Designing a nanobody against the cell wall protein PhiA

How can one binder suit a surface that is greasy in some places and polar in others? This site on PhiA, from Aureobasidium, spreads across strands and loops, mixing leucines, tyrosines and glycines with asparagines and positively charged side chains. A binder must cover nonpolar surface while compensating any polar group that it cuts off from water.

The target sequence, which may be one domain of the protein: MKTTTIFTALAAALPAFAAPHARSTGDSFGGLAINSGSPIHLSAINANGNSFWLNKKTSSYCPNTTVTSCPDGKYTYFTGGNDTLSLNVEVPGGQRVYVAQDGSLGFTIPHGSVSGSQNVSYTGFNLRDSGIHLQFKGADWIAVPIGSAYKVFAAAAENAPKNGTGFSFRVGSVDATFGAWEYL

The starting binder, a nanobody of 125 residues: QVQLQESGGGLVQPGGSLRLSCAASGFTFSRFIMGWFRQAPGKEREFVAASAQSFDATNYADSVKGRFTISTDNAKNTVYLQMNSLNSGDTAVYYCAATDIALGRFDEGDPENYWGQGTQVTVSS

Residues are numbered sequentially along each chain, without an antibody numbering scheme. Every structure here, and every gain or loss in binding, is a computational estimate rather than a measurement.

At the start, binder F55 in CDR2 lies against target G30, G31, L32, R170, V171 and G172. Binder R31 in CDR1 forms a salt bridge with target D72, while D100 and E112 in CDR3 pair with target K74. A script chooses the mutations, which are always in the binder. Each variant is built on and compared with the incumbent, the best design so far.

1. Are D56S and R105K together expected to increase affinity for the target? Yes, an increase is expected. In CDR2, binder position 56 hydrogen bonds to target R170 through the backbone, a bond that serine keeps as readily as aspartate. In CDR3, K105 only grazes target N55, as the arginine does. The variant sheds a negative charge and swaps one basic group for another, but the contacts do not explain the gain. Both mutations enter the incumbent.

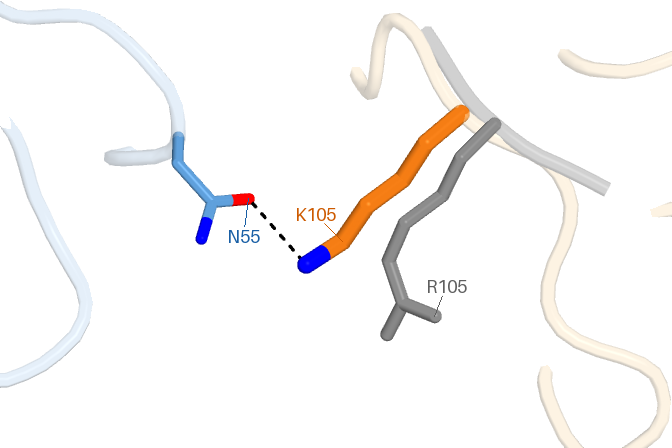
R105K beside target N55, with the old side chain in gray, the new one in orange and target residues in blue. Here and below, any dashes link polar atoms that lie close in one sampled model; some don't hold up in repeat predictions, and the text doesn't count them.

2. Do I33E and I101T make the association with the target less stable? Yes, it is predicted to become much less stable. Binder I33 in CDR1 rests against target L42, which glutamate hardly reaches. In CDR3, I101 brushes target L32 and A44, and threonine keeps only the light touch on A44. The pose shifts, and binder K105 gains a hydrogen bond to the backbone of target P39. Making both residues more polar next to leucines probably costs hydrophobic contact, though their shares cannot be separated. The incumbent stays.

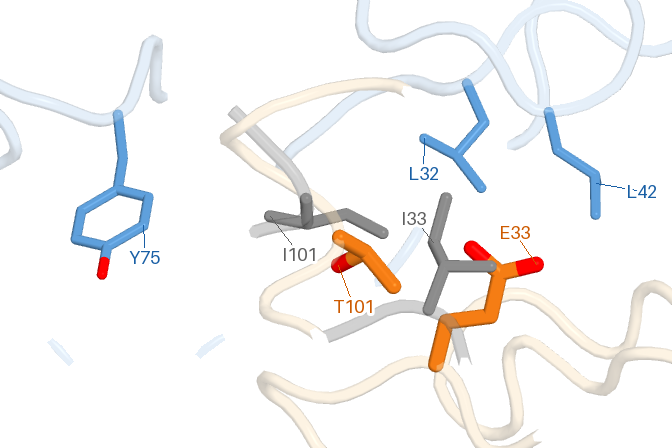
I101T and I33E with target L32, L42 and Y75.

3. What is the expected binding outcome of A52G with F55L? Probably greatly diminished binding. In the incumbent's CDR2, A52 lightly touches target L32, and F55 spreads across the target strands. The variant cannot be placed on the target with confidence, so its contacts are unknown. Plausibly, leucine is a poor substitute for a flat ring, and glycine loosens the loop. Neither mutation is kept.

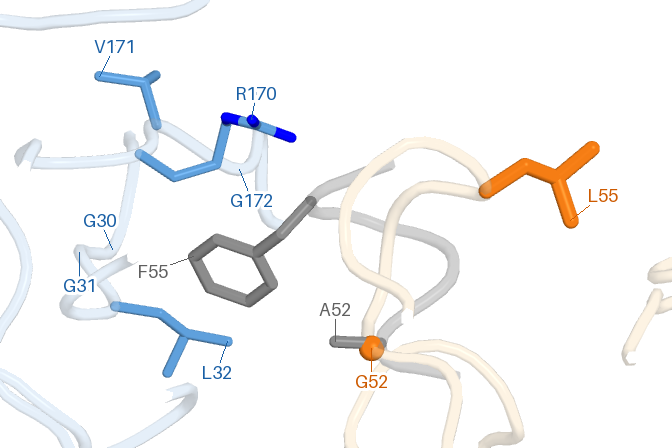
F55L and A52G, laid onto the earlier design's pose, with target G30, G31, L32 and R170 to G172.

4. Do S54M and F55I improve complementarity at the interface? No, predicted binding worsens sharply. At binder position 54 in CDR2, serine skims target V171 to S173, and methionine merely skims G172 to V174. I55 holds on to target L32 and R170 but gives up the ring's contacts with G30, G31, V171 and G172. The pose moves, and binder S56 loses its backbone bond to target R170. Glycines leave the backbone exposed, and a ring probably lies on such a surface better than a branched chain does. The incumbent is unchanged.

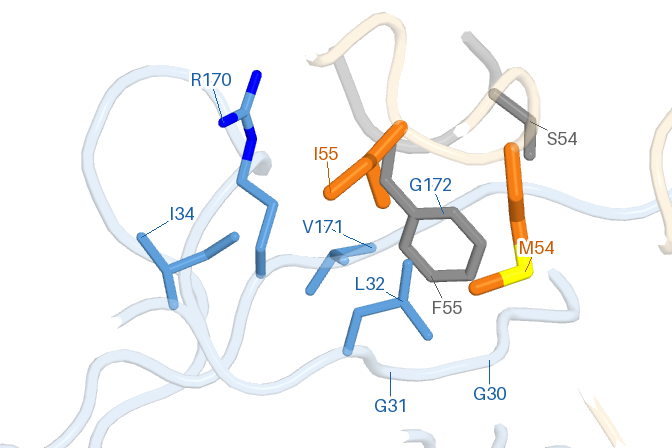
F55I and S54M with target G30 to L32, I34 and R170 to G172.

5. Should A52I and S54R raise the binder's affinity? Yes, a rise is expected. Binder I52 presses against target L32, where alanine makes only glancing contact. R54 reaches target Y75 and V174 and hydrogen bonds to Y77; arginine suits tyrosines because it can both lie against a ring and donate a bond to a hydroxyl. In the shifted pose, binder I33 also meets target L32, and framework F47 meets target H41 and L42. Binder R31 loses target D72 and Y75, and F55 loses target G31. The new packing appears to outweigh those losses, and the pair is carried forward with shared credit.

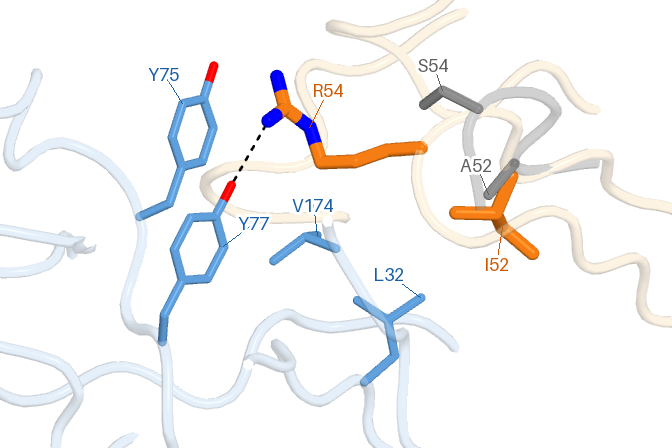
S54R and A52I with target L32, Y75, Y77 and V174, the old binder laid onto the new pose.

6. Does F106L destabilize the complex? Yes, a large loss of stability is predicted. Binder F106 in CDR3 only brushes target L42, and leucine brushes H41 and L42. The larger changes lie elsewhere: binder I33 comes off target L32 and L42, and R54 comes off target V174. In exchange, binder N59 meets target L42 and G104 forms a backbone bond with target S43. This lone mutation suggests that the ring helps arrange its neighbours despite its light contact. The incumbent keeps F106.

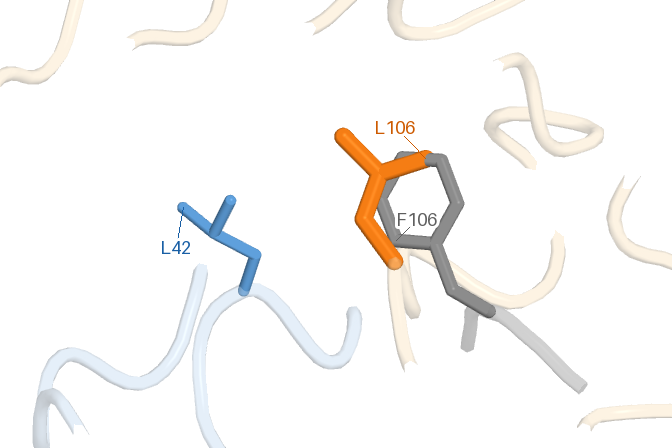
F106L beside target L42.

7. What should happen to binding with R31N and F106L? It probably falls steeply. Binder R31 now sits near the like charge of target K74, and asparagine removes that pairing while just touching target Y75. L106 remains at the edge of target L42. The N59 and G104 contacts of the previous variant return, but binder I33 leaves target L32, and L103 loses its backbone bond with target A44 and its packing on target N55. Any relief of repulsion seems too small to offset F106L. The variant is set aside.

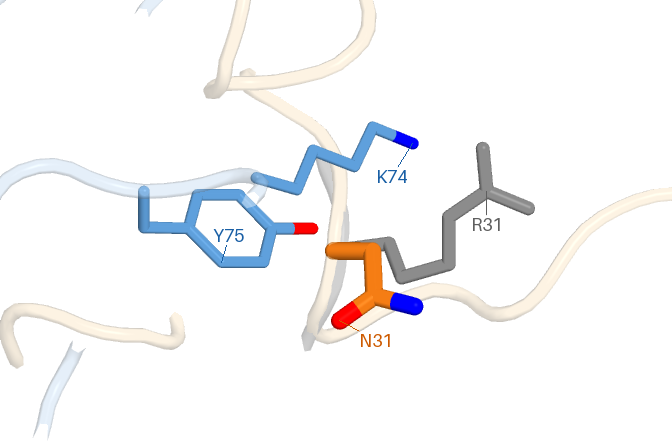
R31N with target K74 and Y75.

8. Do G104Y and F106L give a better fit to the target? No, modelled binding becomes much worse. Binder G104 in CDR3 runs lightly along target H41 to A44. Tyrosine instead lies against target N55, while L106 loses steady contact and the pose shifts. Binder L103 again parts from target A44 and N55, and F55 trades target V174 for G31. Binder K105 gains a bond to the backbone of target P39. Since F106L does badly alone, this result says little about tyrosine. The incumbent stands.

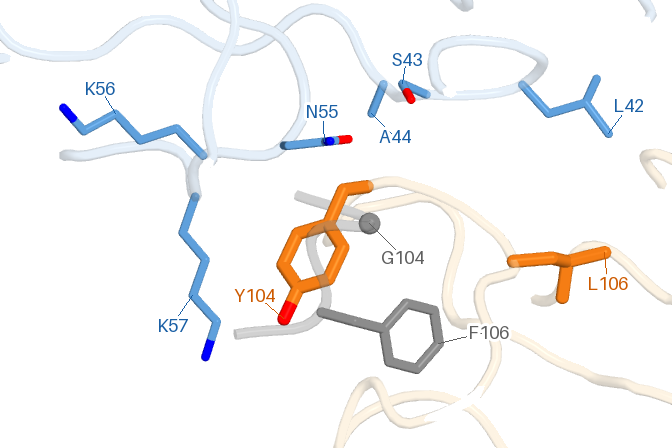
G104Y and F106L with target L42 to A44 and N55 to K57.

9. Is higher affinity expected from R31N with G104Y? No, a large decrease is expected, even with F106 in place. Binder N31 escapes the charge of target K74 but finds no steady partner, and Y104 again meets target N55. Binder R54 loses both target tyrosines, Y75 and Y77, and F55 exchanges target V174 for V171. New contacts from binder N59 to target H41 and from D100 to target Y75 do not compensate. Glycine may allow a loop shape that tyrosine cannot, although R31N could also contribute. Both mutations are dropped.

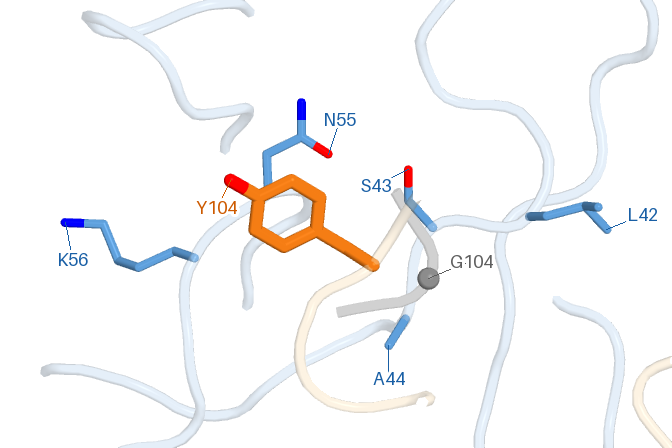
G104Y with target L42 to A44, N55 and K56.

10. Do R31M and I33L weaken the association? Yes, it is predicted to weaken greatly. Methionine removes the positive charge near target K74 and settles against target Y75, while binder R54 loses its packing on that same ring. L33 keeps target L42 but lacks the isoleucine's contact with L32. Methionine may compete with R54, and leucine's different branching may stop it spanning both target leucines. The incumbent remains.

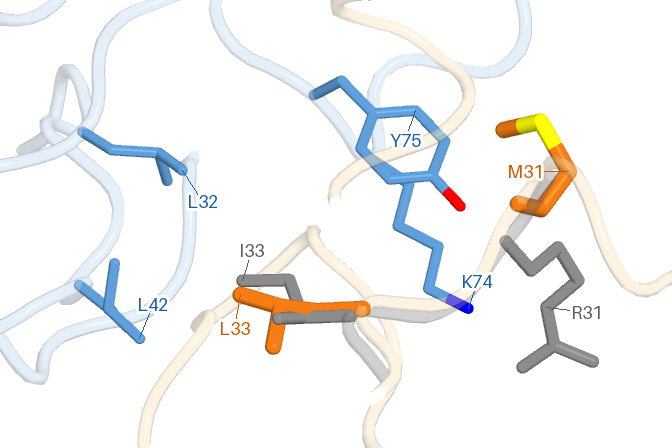
I33L and R31M with target L32, L42, K74 and Y75.

11. How is F55Y expected to affect binding? Binding probably improves. Tyrosine covers the same target residues as phenylalanine does in the incumbent: G30, L32, G172 and V174. Elsewhere, binder T58 gains a backbone hydrogen bond to target R170, while R54 lets go of target V174. The added hydroxyl shows no hydrogen bond of its own, so the gain may come from a small adjustment of CDR2 around the preserved ring. This variant becomes the incumbent.

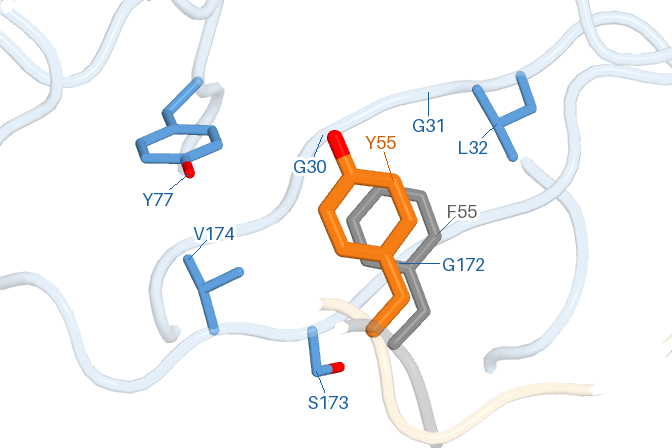
F55Y with target G30 to L32, Y77 and G172 to V174.

12. Does F106L improve the fit now that Y55 is present? No, computed binding worsens considerably. In this incumbent, binder F106 sits firmly against target L42, and leucine reduces that to a graze. Binder R54 regains target V174, D100 forms a salt bridge with target K74, and A102 also contacts K74. These additions fail to make up the loss, which again suggests that the ring's size or shape matters. The mutation is not adopted.

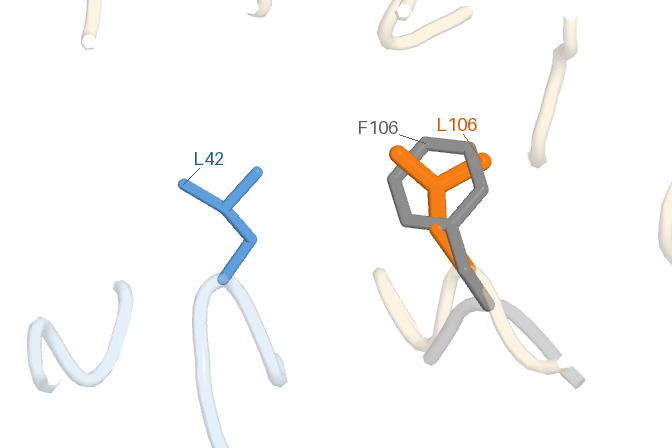
F106L next to target L42.

13. Are R31N and L103T expected to strengthen binding? No, a decrease is expected. Binder R31 has no steady contact here, and asparagine only brushes target Y75. In CDR3, T103 preserves the backbone bond with target A44 but loses leucine's packing on target N55, K56 and K57. Lysines have long nonpolar stems, which threonine is probably too short to cover. Binder D100 and A102 again engage target K74, but the incumbent is retained.

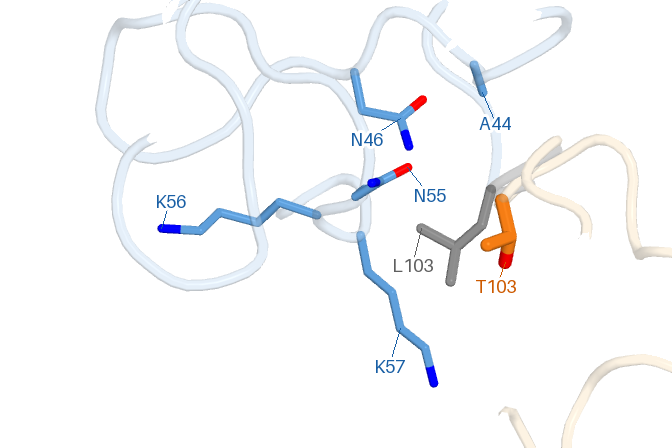
L103T with target A44, N46 and N55 to K57.

14. Do L103N and F106Y make the complex less stable? Yes, predicted stability drops sharply. Like threonine, binder N103 keeps the backbone bond with target A44 but abandons target N55 to K57. Y106 makes only slight contact with target L42, and binder T58 loses its bond to target R170. The D100 and A102 contacts with target K74 reappear. Both mutations add polarity where nonpolar side chains pack, which probably explains the loss. Neither is carried forward.

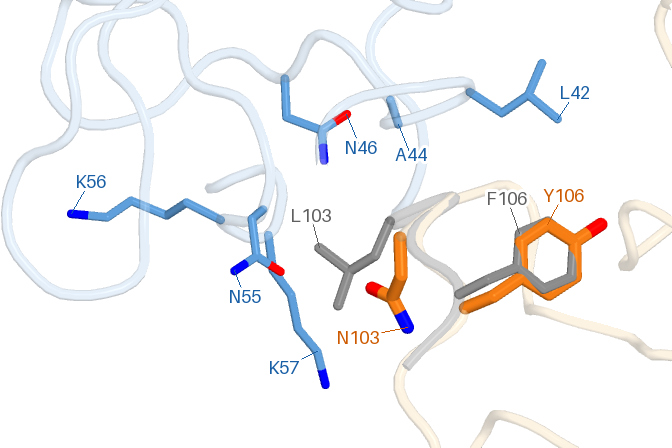
L103N and F106Y with target L42, A44, N46 and N55 to K57.

15. What binding outcome is expected from Y55D with F106Y? Probably far weaker binding. The model finds no reliable placement for this variant. It gives up the binder's ring over target G30, L32, G172 and V174 for a small charged group that is costly to bury, and it alters the ring beside target L42. Either change may contribute, and the incumbent holds.

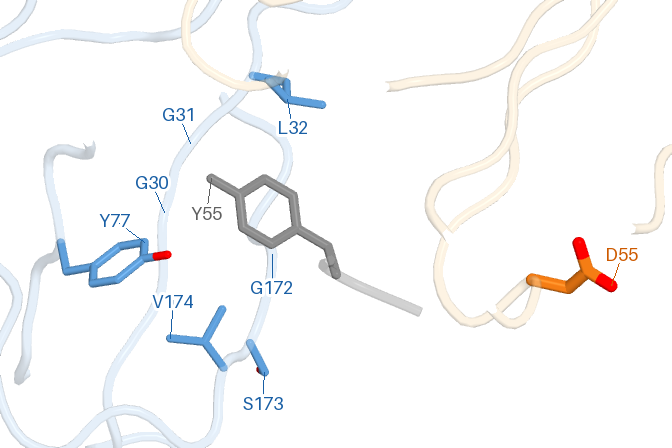
Y55D, laid onto the earlier design's pose, with target G30 to L32, Y77 and G172 to V174.

The best design overall is variant 11, carrying A52I, S54R, F55Y, D56S and R105K. It is predicted to bind far better than the starting nanobody, and its interface is modelled with confidence.

Its sequence: QVQLQESGGGLVQPGGSLRLSCAASGFTFSRFIMGWFRQAPGKEREFVAASIQRYSATNYADSVKGRFTISTDNAKNTVYLQMNSLNSGDTAVYYCAATDIALGKFDEGDPENYWGQGTQVTVSS

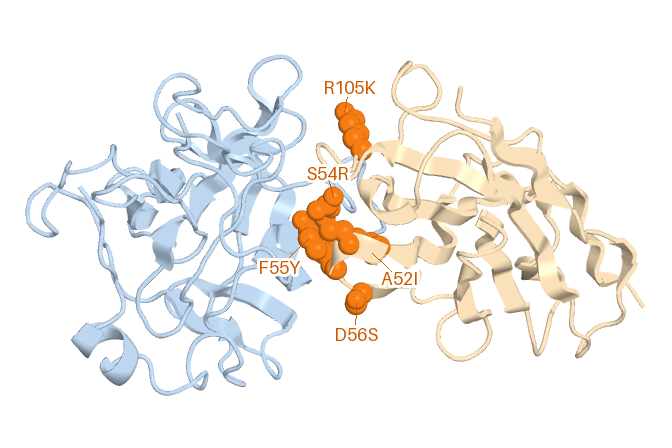
The final complex, with the target in pale blue, the binder in pale orange and the side chains that differ from the start as orange spheres.

What does this target want from a binder? The predictions favor an aromatic ring at binder position 55, tyrosine ahead of phenylalanine, over target G30, L32, G172 and V174. They also favor nonpolar cover for target L32 and L42, supplied by binder I33, I52, F106 and framework F47. Arginine at binder position 54 suits target Y75 and Y77, although its benefit is seen only together with I52.

In CDR3, the favored arrangement has leucine at position 103 against target N55 to K57, with glycine beside it at 104. Backbone hydrogen bonds link binder L103 to target A44, A102 to target N46 and T58 to target R170.

The clearest thing to avoid is leucine at binder position 106, which does badly even alone. Paired mutations also argue, less directly, against losing the ring at 55, replacing I33, putting short polar residues at 103 or adding bulk at 104. Neither removing the charge at binder position 31 nor gaining a salt bridge to target K74 rescues a variant in these predictions, so they favor preserving the packing first.